Biochemist: A cysteine sits on a helix in this site, near a strand with a free edge. Our target is a Fur family transcriptional regulator from Nitrosophilus.

Target: MGEIIELLKEKKLKATPQRLAILNYLNHKTHPTIEEIFEEIRKSFPSISLATIYKNINTLKDVGIVMELNPGGKLKYDININPHFHGVCEKCGNIEDFYDEDVIKACKDKLKKSMNKNIDRLNITLSMVCEKCAKA

Starting minibinder: GHYTVDIYLRKLPNGEAPVRIRIRGPDEVEEIDLIARAEELSPDILKITFDLNGEIELEIRLN

The predicted pose of the binder on its target:
């Protein structure tokens, strides 16, 4: 809770009630689409428009608080609060989070050396068949 | 400049993993396609090895 507020402060953004609601929802790690975010947020903010949801998401994405995921269908979103990577199932499209700060840092360092570029953000997506789909 | 890098790995049953690397910078976007080796060290650990101006090795824990 305070972690989300501190993240917004670090990026010089106001912790408006709408932004907190969006980010708290993303922190459930359900990787929602814009439409799913809209449906959830309007339960608490009935007058909010889809355009306002999109604007907030874009602002949060621009500063790096929100990550956009492309699993092959509709775009999905996640909060970028702890370093991690994503597993995507080729059969069902389900997205899982894997947390390994050391792997992300090591990969950034190797890529910086290999390409001679400063890397601000590194996203890793592993596509494979998930456990459920493998058993079907 | 400052760069965002997206790495997309697709694990295949035959021990290969096609990799797409998208490099987005201030003035450029570059995509690199290559084939990595994917080795299951254990049911929970996947080792991915590919060459991008030197060998890059990732050990990914799946649990």
């Amino acid at each position: 809770m305070g972690e989300i507020i501190e993240l917004l402060k670090e990026k010089k953004l106001k912790a408006t009630p709408q932004r907190l609601a969006i980010l708290n929802y993303l922190n459930h790690k359900t990787h929602p689409t814009i439409e799913e975010i809209f449906e959830e947020i309007r339960k608490s903010f009935p007058s909010i428009s889809l355009a306002t949801i999109y604007k907030n998401i874009n602002t949060l994405k621009d500063v790096g608080i929100v990550m956009e995921l492309n699993p092959g269908g509709k775009l999905k979103y996640d909060i970028n609060i702890n370093p991690h990577f994503h597993g995507v199932c080729e059969k069902c499209g389900n997205i899982e989070d894997f947390y390994d700060e050391d792997v992300i840092k090591a990969c950034k360092d190797k890529l910086k050396k290999s390409m001679n570029k400063n890397i601000d953000r590194l996203n890793i997506t592993l596509s494979m068949v998930c456990e459920k789909c493998a058993k079907a | 400049g400052h760069y965002t890098v997206d790495i997309y790995l697709r694990k295949l049953p035959n021990g290969e993993a096609p990799v797409r690397i998208r490099i987005r910078g201030p003035d450029e976007v570059e995509e690199i396609d290559l084939i990595a080796r994917a080795e299951e060290l254990s049911p929970d650990i996947l080792k991915i090895t590919f060459d991008l101006n030197g060998e890059i090795e990732l050990e990914i824990r799946l649990n």

Structural biologist: That is target C107. The binder's first strand pairs with the target's strand around R121 to S127, and its fifth lies against the cysteine's helix. All structures and outcomes here are computed, and none is measured.

Biochemist: Would Y3→F/L9→R/R61→S/L62→M be a gain or a loss for binding?

Structural biologist: A large predicted loss, with no reliable placement of the binder. L9 originally meets target L126, so a charge in that greasy spot is a suspect, but no replacement is isolated.

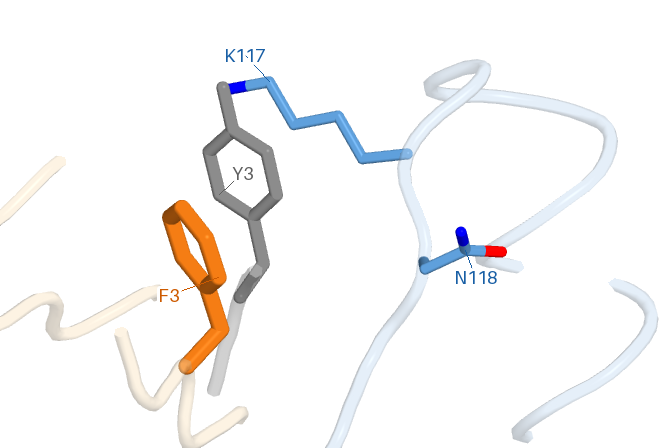
Y3→F near target K117 and N118, with the old side chain gray, the new orange and target residues blue. Here and below, any dashes link polar atoms that lie close in one sampled model; the text goes by what most predictions agree on, which may be fewer bonds.

Biochemist: Where does H2→R/T4→I/N63→R stand relative to the running best?

Structural biologist: Ahead in predicted binding, so it becomes the running best. R2 forms a salt bridge with target D120, though near the target's positive K11. On the first strand, I4 adds target V63 and G64 to threonine's contact with R121, plausibly burying more nonpolar surface. Binder R63 makes no lasting contact.

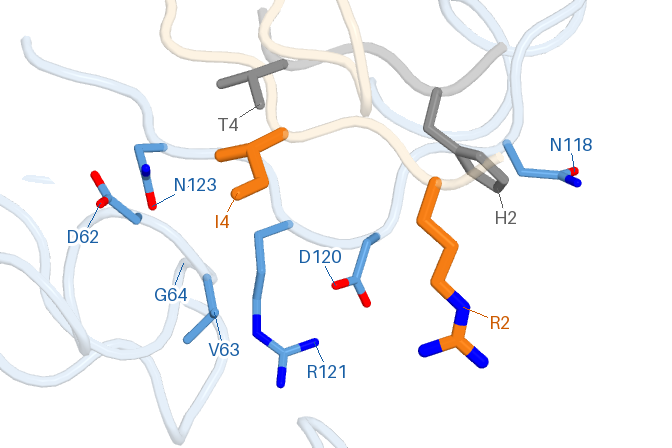
T4→I and H2→R near target V63, G64, D120 and R121.

Biochemist: True or false: with I7→L/I60→F, the binder no longer binds as well.

Structural biologist: False; it is predicted to bind better, and both replacements carry forward. L7 keeps the strand pairing and trades target L122 for I124. On the fifth strand, F60 reaches target V103 and I124 as well as F85. Together they may fill this hydrophobic patch better, although R2's salt bridge disappears.

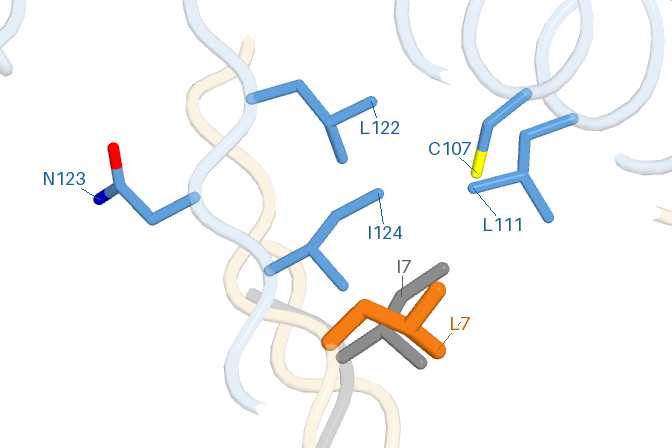
I7→L among target C107, L111, L122 and I124.

Biochemist: Is I4→V/L9→I a gain or a loss?

Structural biologist: A predicted loss. I9 picks up target L126, which L9 no longer holds, but the shorter V4 gives up target V63 and G64. Binder R24 also loses a hydrogen bond to the target's K61 backbone.

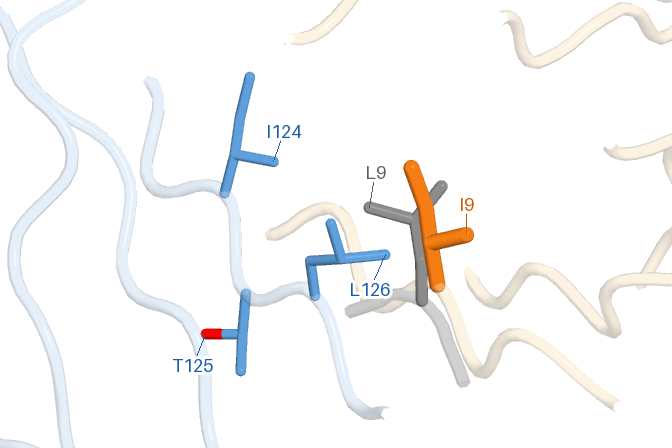
L9→I beside target I124, T125 and L126.

Biochemist: Where does I4→V/Y8→T stand?

Structural biologist: Behind, by prediction. Either residue at binder position 8 only grazes target T125, while V4 again loses target V63 and G64. That repetition suggests valine is too short.

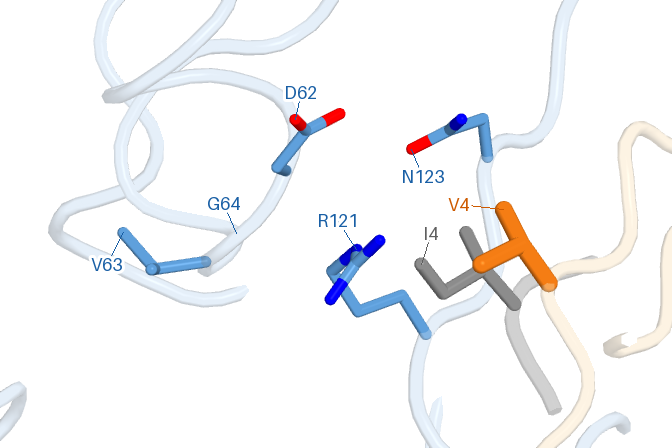
I4→V near target V63, G64 and R121.

Biochemist: True or false: I4→Q/L9→I weakens binding.

Structural biologist: False; predicted binding is about equal, and the running best stays. Q4 reaches target V63 and hydrogen-bonds to D120 and the R121 backbone. With the same I9, valine falls behind, so reach seems to matter here, and a polar side chain can supply it.

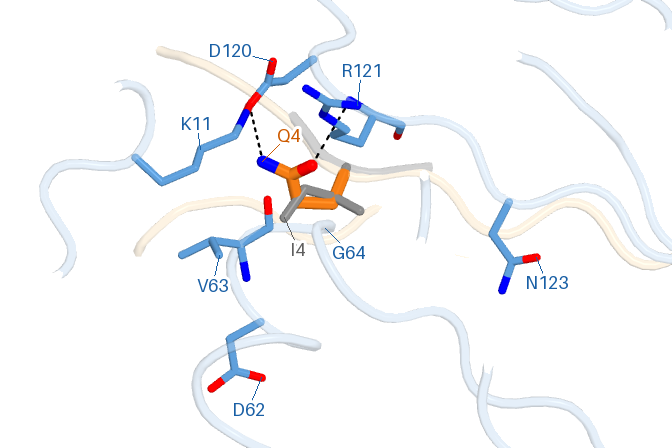
I4→Q near target V63, D120 and R121.

Biochemist: Would Y8→E/A17→V/I45→T/L62→M be a gain or a loss?

Structural biologist: A predicted gain, giving a new running best. E8 only brushes the target, and V17 and T45 stay clear. The loop residue M62 keeps target F85 and F98 but drops M128, while binder F60 takes over target L126 from L46. These contacts don't readily explain the gain.

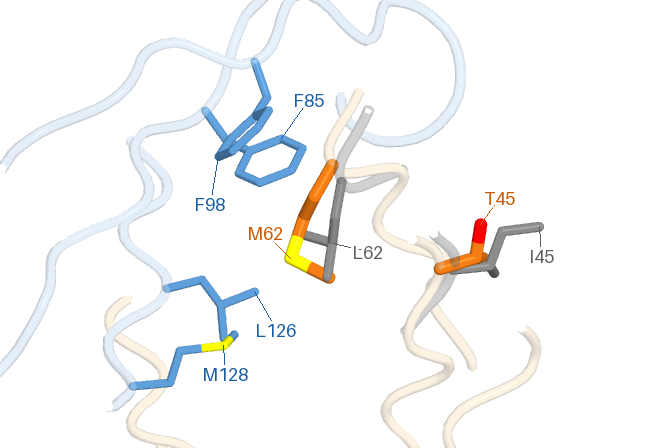
L62→M and I45→T with target F85, F98, L126 and M128.

Biochemist: Where does G1→R/Y3→P/L7→F/M62→R stand?

Structural biologist: Far behind in the prediction, and the binder shifts position. P3 and R62 lose their predecessors' contacts, R1 makes none, and F7 leaves the strand pairing for target V88, C89 and their neighbours. Proline lacks the amide hydrogen used in pairing, and arginine may suit an aromatic patch poorly.

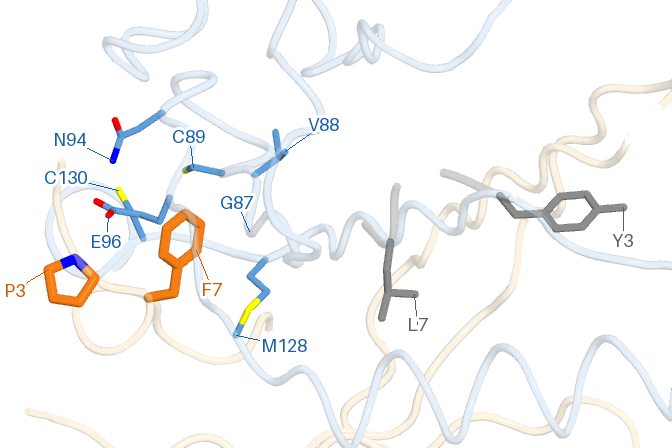
L7→F and Y3→P, with the old binder laid onto the new pose, showing target V88, C89 and M128.

Biochemist: True or false: N53→D/E57→I weakens binding.

Structural biologist: True, it is predicted to bind far less well. The loop's N53 hydrogen-bonds to the backbone of target S114, and aspartate has no side-chain amide to donate that bond. I57 also loses a backbone hydrogen bond to target K110, so two ties to the helix go together.

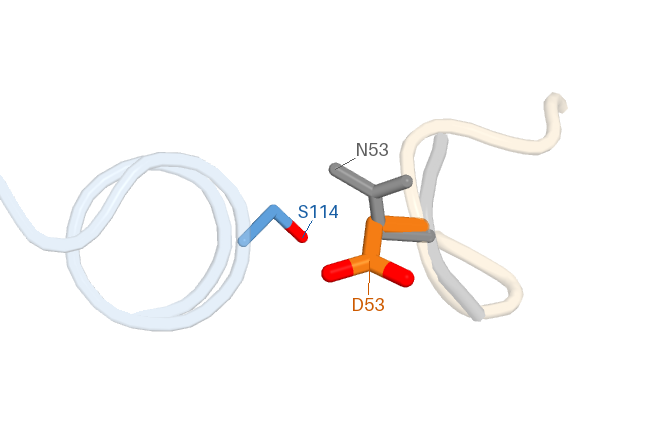
N53→D beside target S114.

Biochemist: Is R24→K/I32→T/N53→E/F60→W a gain or a loss?

Structural biologist: A large predicted loss. E53 also forfeits the bond to target S114. W60 loses target V103, and neighbouring binder R61 loses its links to target D100 and D102, perhaps through crowding. K24 trades its hydrogen bond for a salt bridge with target D62, and T32 loses a marginal contact.

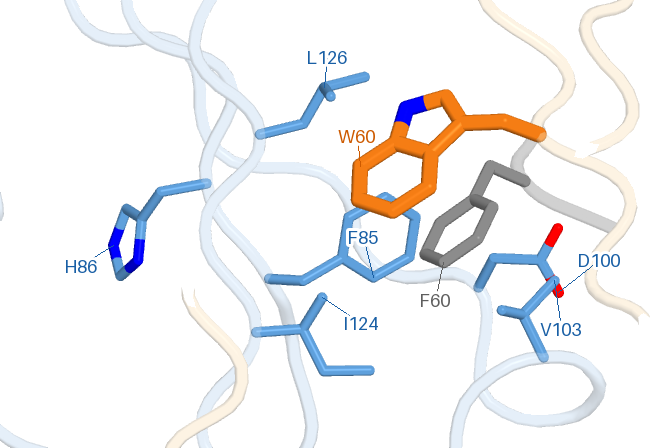
F60→W among target F85, V103, I124 and L126.

Biochemist: Where does V5→Y/E30→Q stand?

Structural biologist: Behind, as modelled. Y5 keeps target I119 and L122, adds L111 and bonds to the K117 backbone, while Q30 remains peripheral. But binder Y3 loses its pairing with target N118, and I23 loses target K117. The larger ring may disturb its neighbours.

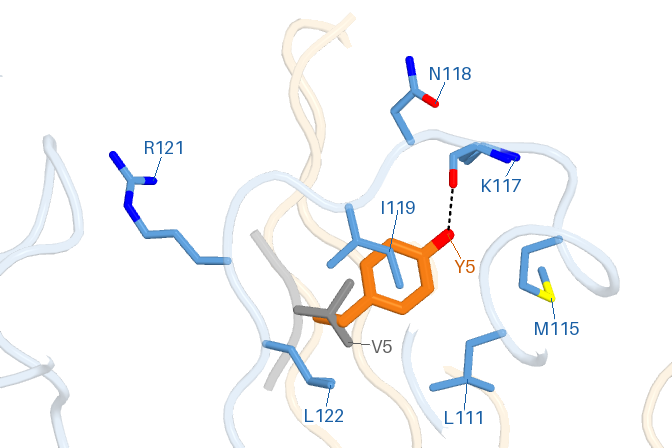
V5→Y among target L111, K117, I119 and L122.

Biochemist: True or false: R10→L/N53→L/I56→M weakens binding.

Structural biologist: True, and the predicted drop is large. L10 gives up the salt bridge to target E90, and L53 rests against target S114 without a hydrogen bond. M56 adds target L111, which apparently cannot compensate.

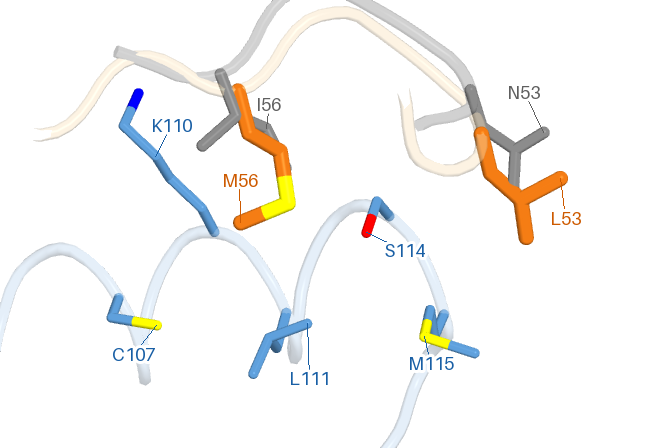
I56→M and N53→L beside target K110, L111 and S114.

Biochemist: Would R2→P/I23→V/M62→L be a gain or a loss?

Structural biologist: Neither, by prediction, so nothing carries forward. P2 leans on target D120, V23 keeps target M115 and K117, and L62 trades target F98 for M128. Modest nonpolar changes seem tolerated at the rim.

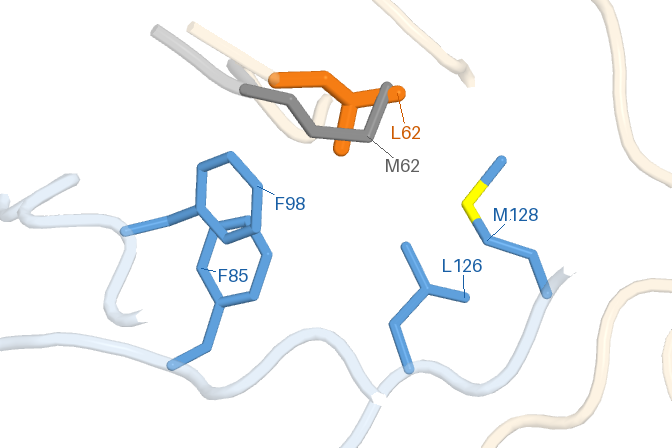
M62→L among target F85, F98 and M128.

Biochemist: Where does L7→F/K11→I/L46→A/N53→S stand?

Structural biologist: Far behind in predicted binding. F7 keeps the strand pairing this time and adds target C107, I11 trades target M128 for L126, and A46 loses faint contacts. S53, perhaps too short, misses the bond to target S114, and binder R61 loses its salt bridges.

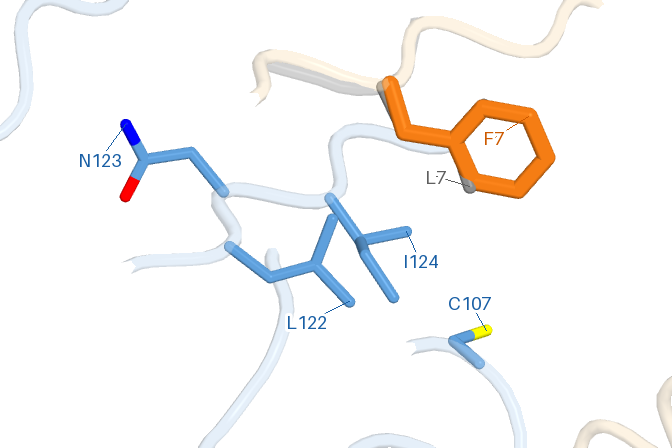
L7→F near target C107, L122 and I124.

Biochemist: True or false: R10→F/I23→L/E28→R/E57→A weakens binding.

Structural biologist: False; it is predicted to bind about as well, and the running best stays. F10 loses target E90, so that salt bridge looks dispensable. R28 brings a like charge near target K117, but binder E30 takes over the salt bridge. L23 keeps its contacts, and A57 retains the backbone bond to target K110.

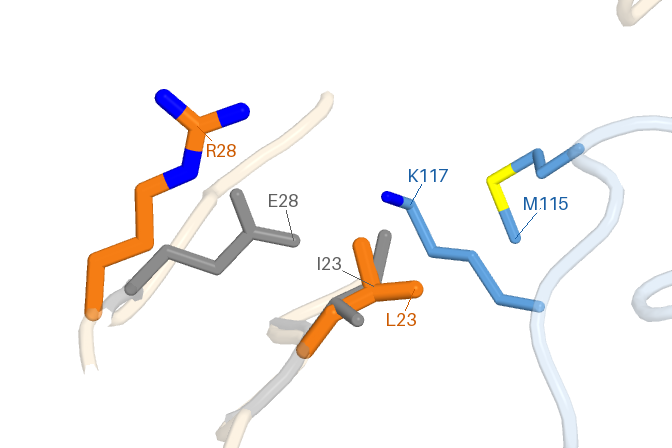
I23→L and E28→R beside target M115 and K117.

Biochemist: Is R2→N/L9→F/L58→I/M62→L a gain or a loss?

Structural biologist: A predicted loss. F9 adds target I124 and L126, while N2 and L62 change little. I58 keeps target C107 but loses A106, and binder R61 loses its backbone bond to target D100. The extra bulk or altered branching may unsettle the fifth strand.

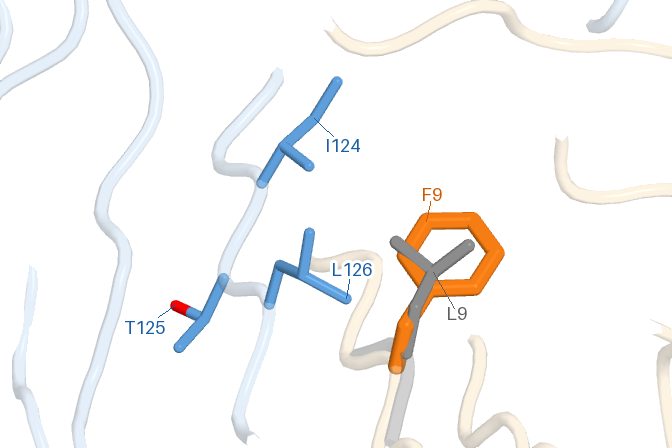
L9→F beside target I124, T125 and L126.

Biochemist: Where does Y3→G/R10→Q/E59→D stand?

Structural biologist: Behind, by prediction. G3 still pairs with the target strand but loses tyrosine's contact with target K117, as does binder I23, and glycine may loosen the strand. Q10 replaces the salt bridge to target E90 with a hydrogen bond, and D59 stays peripheral.

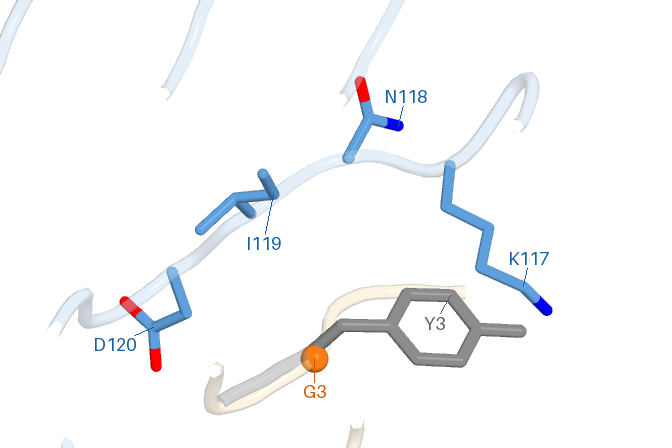
Y3→G near target K117, N118 and D120.

Biochemist: Which design is best overall?

Structural biologist: The one carrying H2→R/T4→I/I7→L/Y8→E/A17→V/I45→T/I60→F/L62→M/N63→R. It has a confidently modelled interface and is predicted to bind far better than the start.

Final binder: GRYIVDLELRKLPNGEVPVRIRIRGPDEVEEIDLIARAEELSPDTLKITFDLNGEIELEFRMR

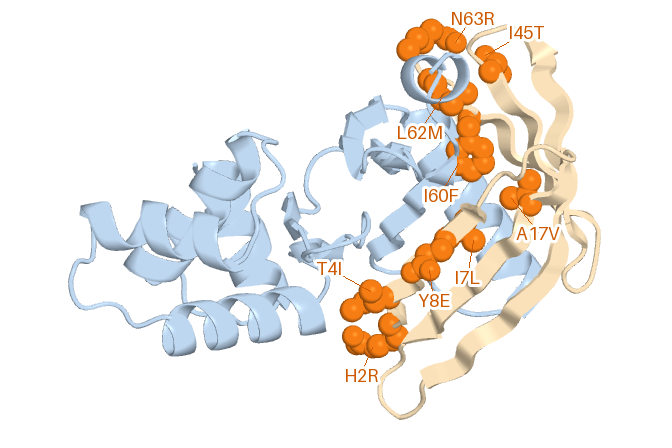
The whole final complex, target pale blue and binder pale orange, with side chains that differ from the start as orange spheres.

Biochemist: What does this target want from a binder?

Structural biologist: The predictions favor unbroken backbone pairing from binder positions 3 to 11, with tyrosine at 3, a compact valine at 5, and enough reach at 4 to meet target V63, as isoleucine and glutamine have. They favor leucine at 7 and 58 and phenylalanine at 60 against the target's hydrophobic strand and helix, with methionine or leucine at 62 beside target F85. Polar anchors come from binder N53, bonded to target S114, and R61, beside target D100 and D102.

They argue against replacing N53, since every variant that does so falls far behind. Valine at 4, proline or glycine at 3, arginine at 9 or 62, and larger rings at 5, 7, 9 or 60 also accompany predicted losses. Every variant combines replacements, so these single-position preferences remain inferences.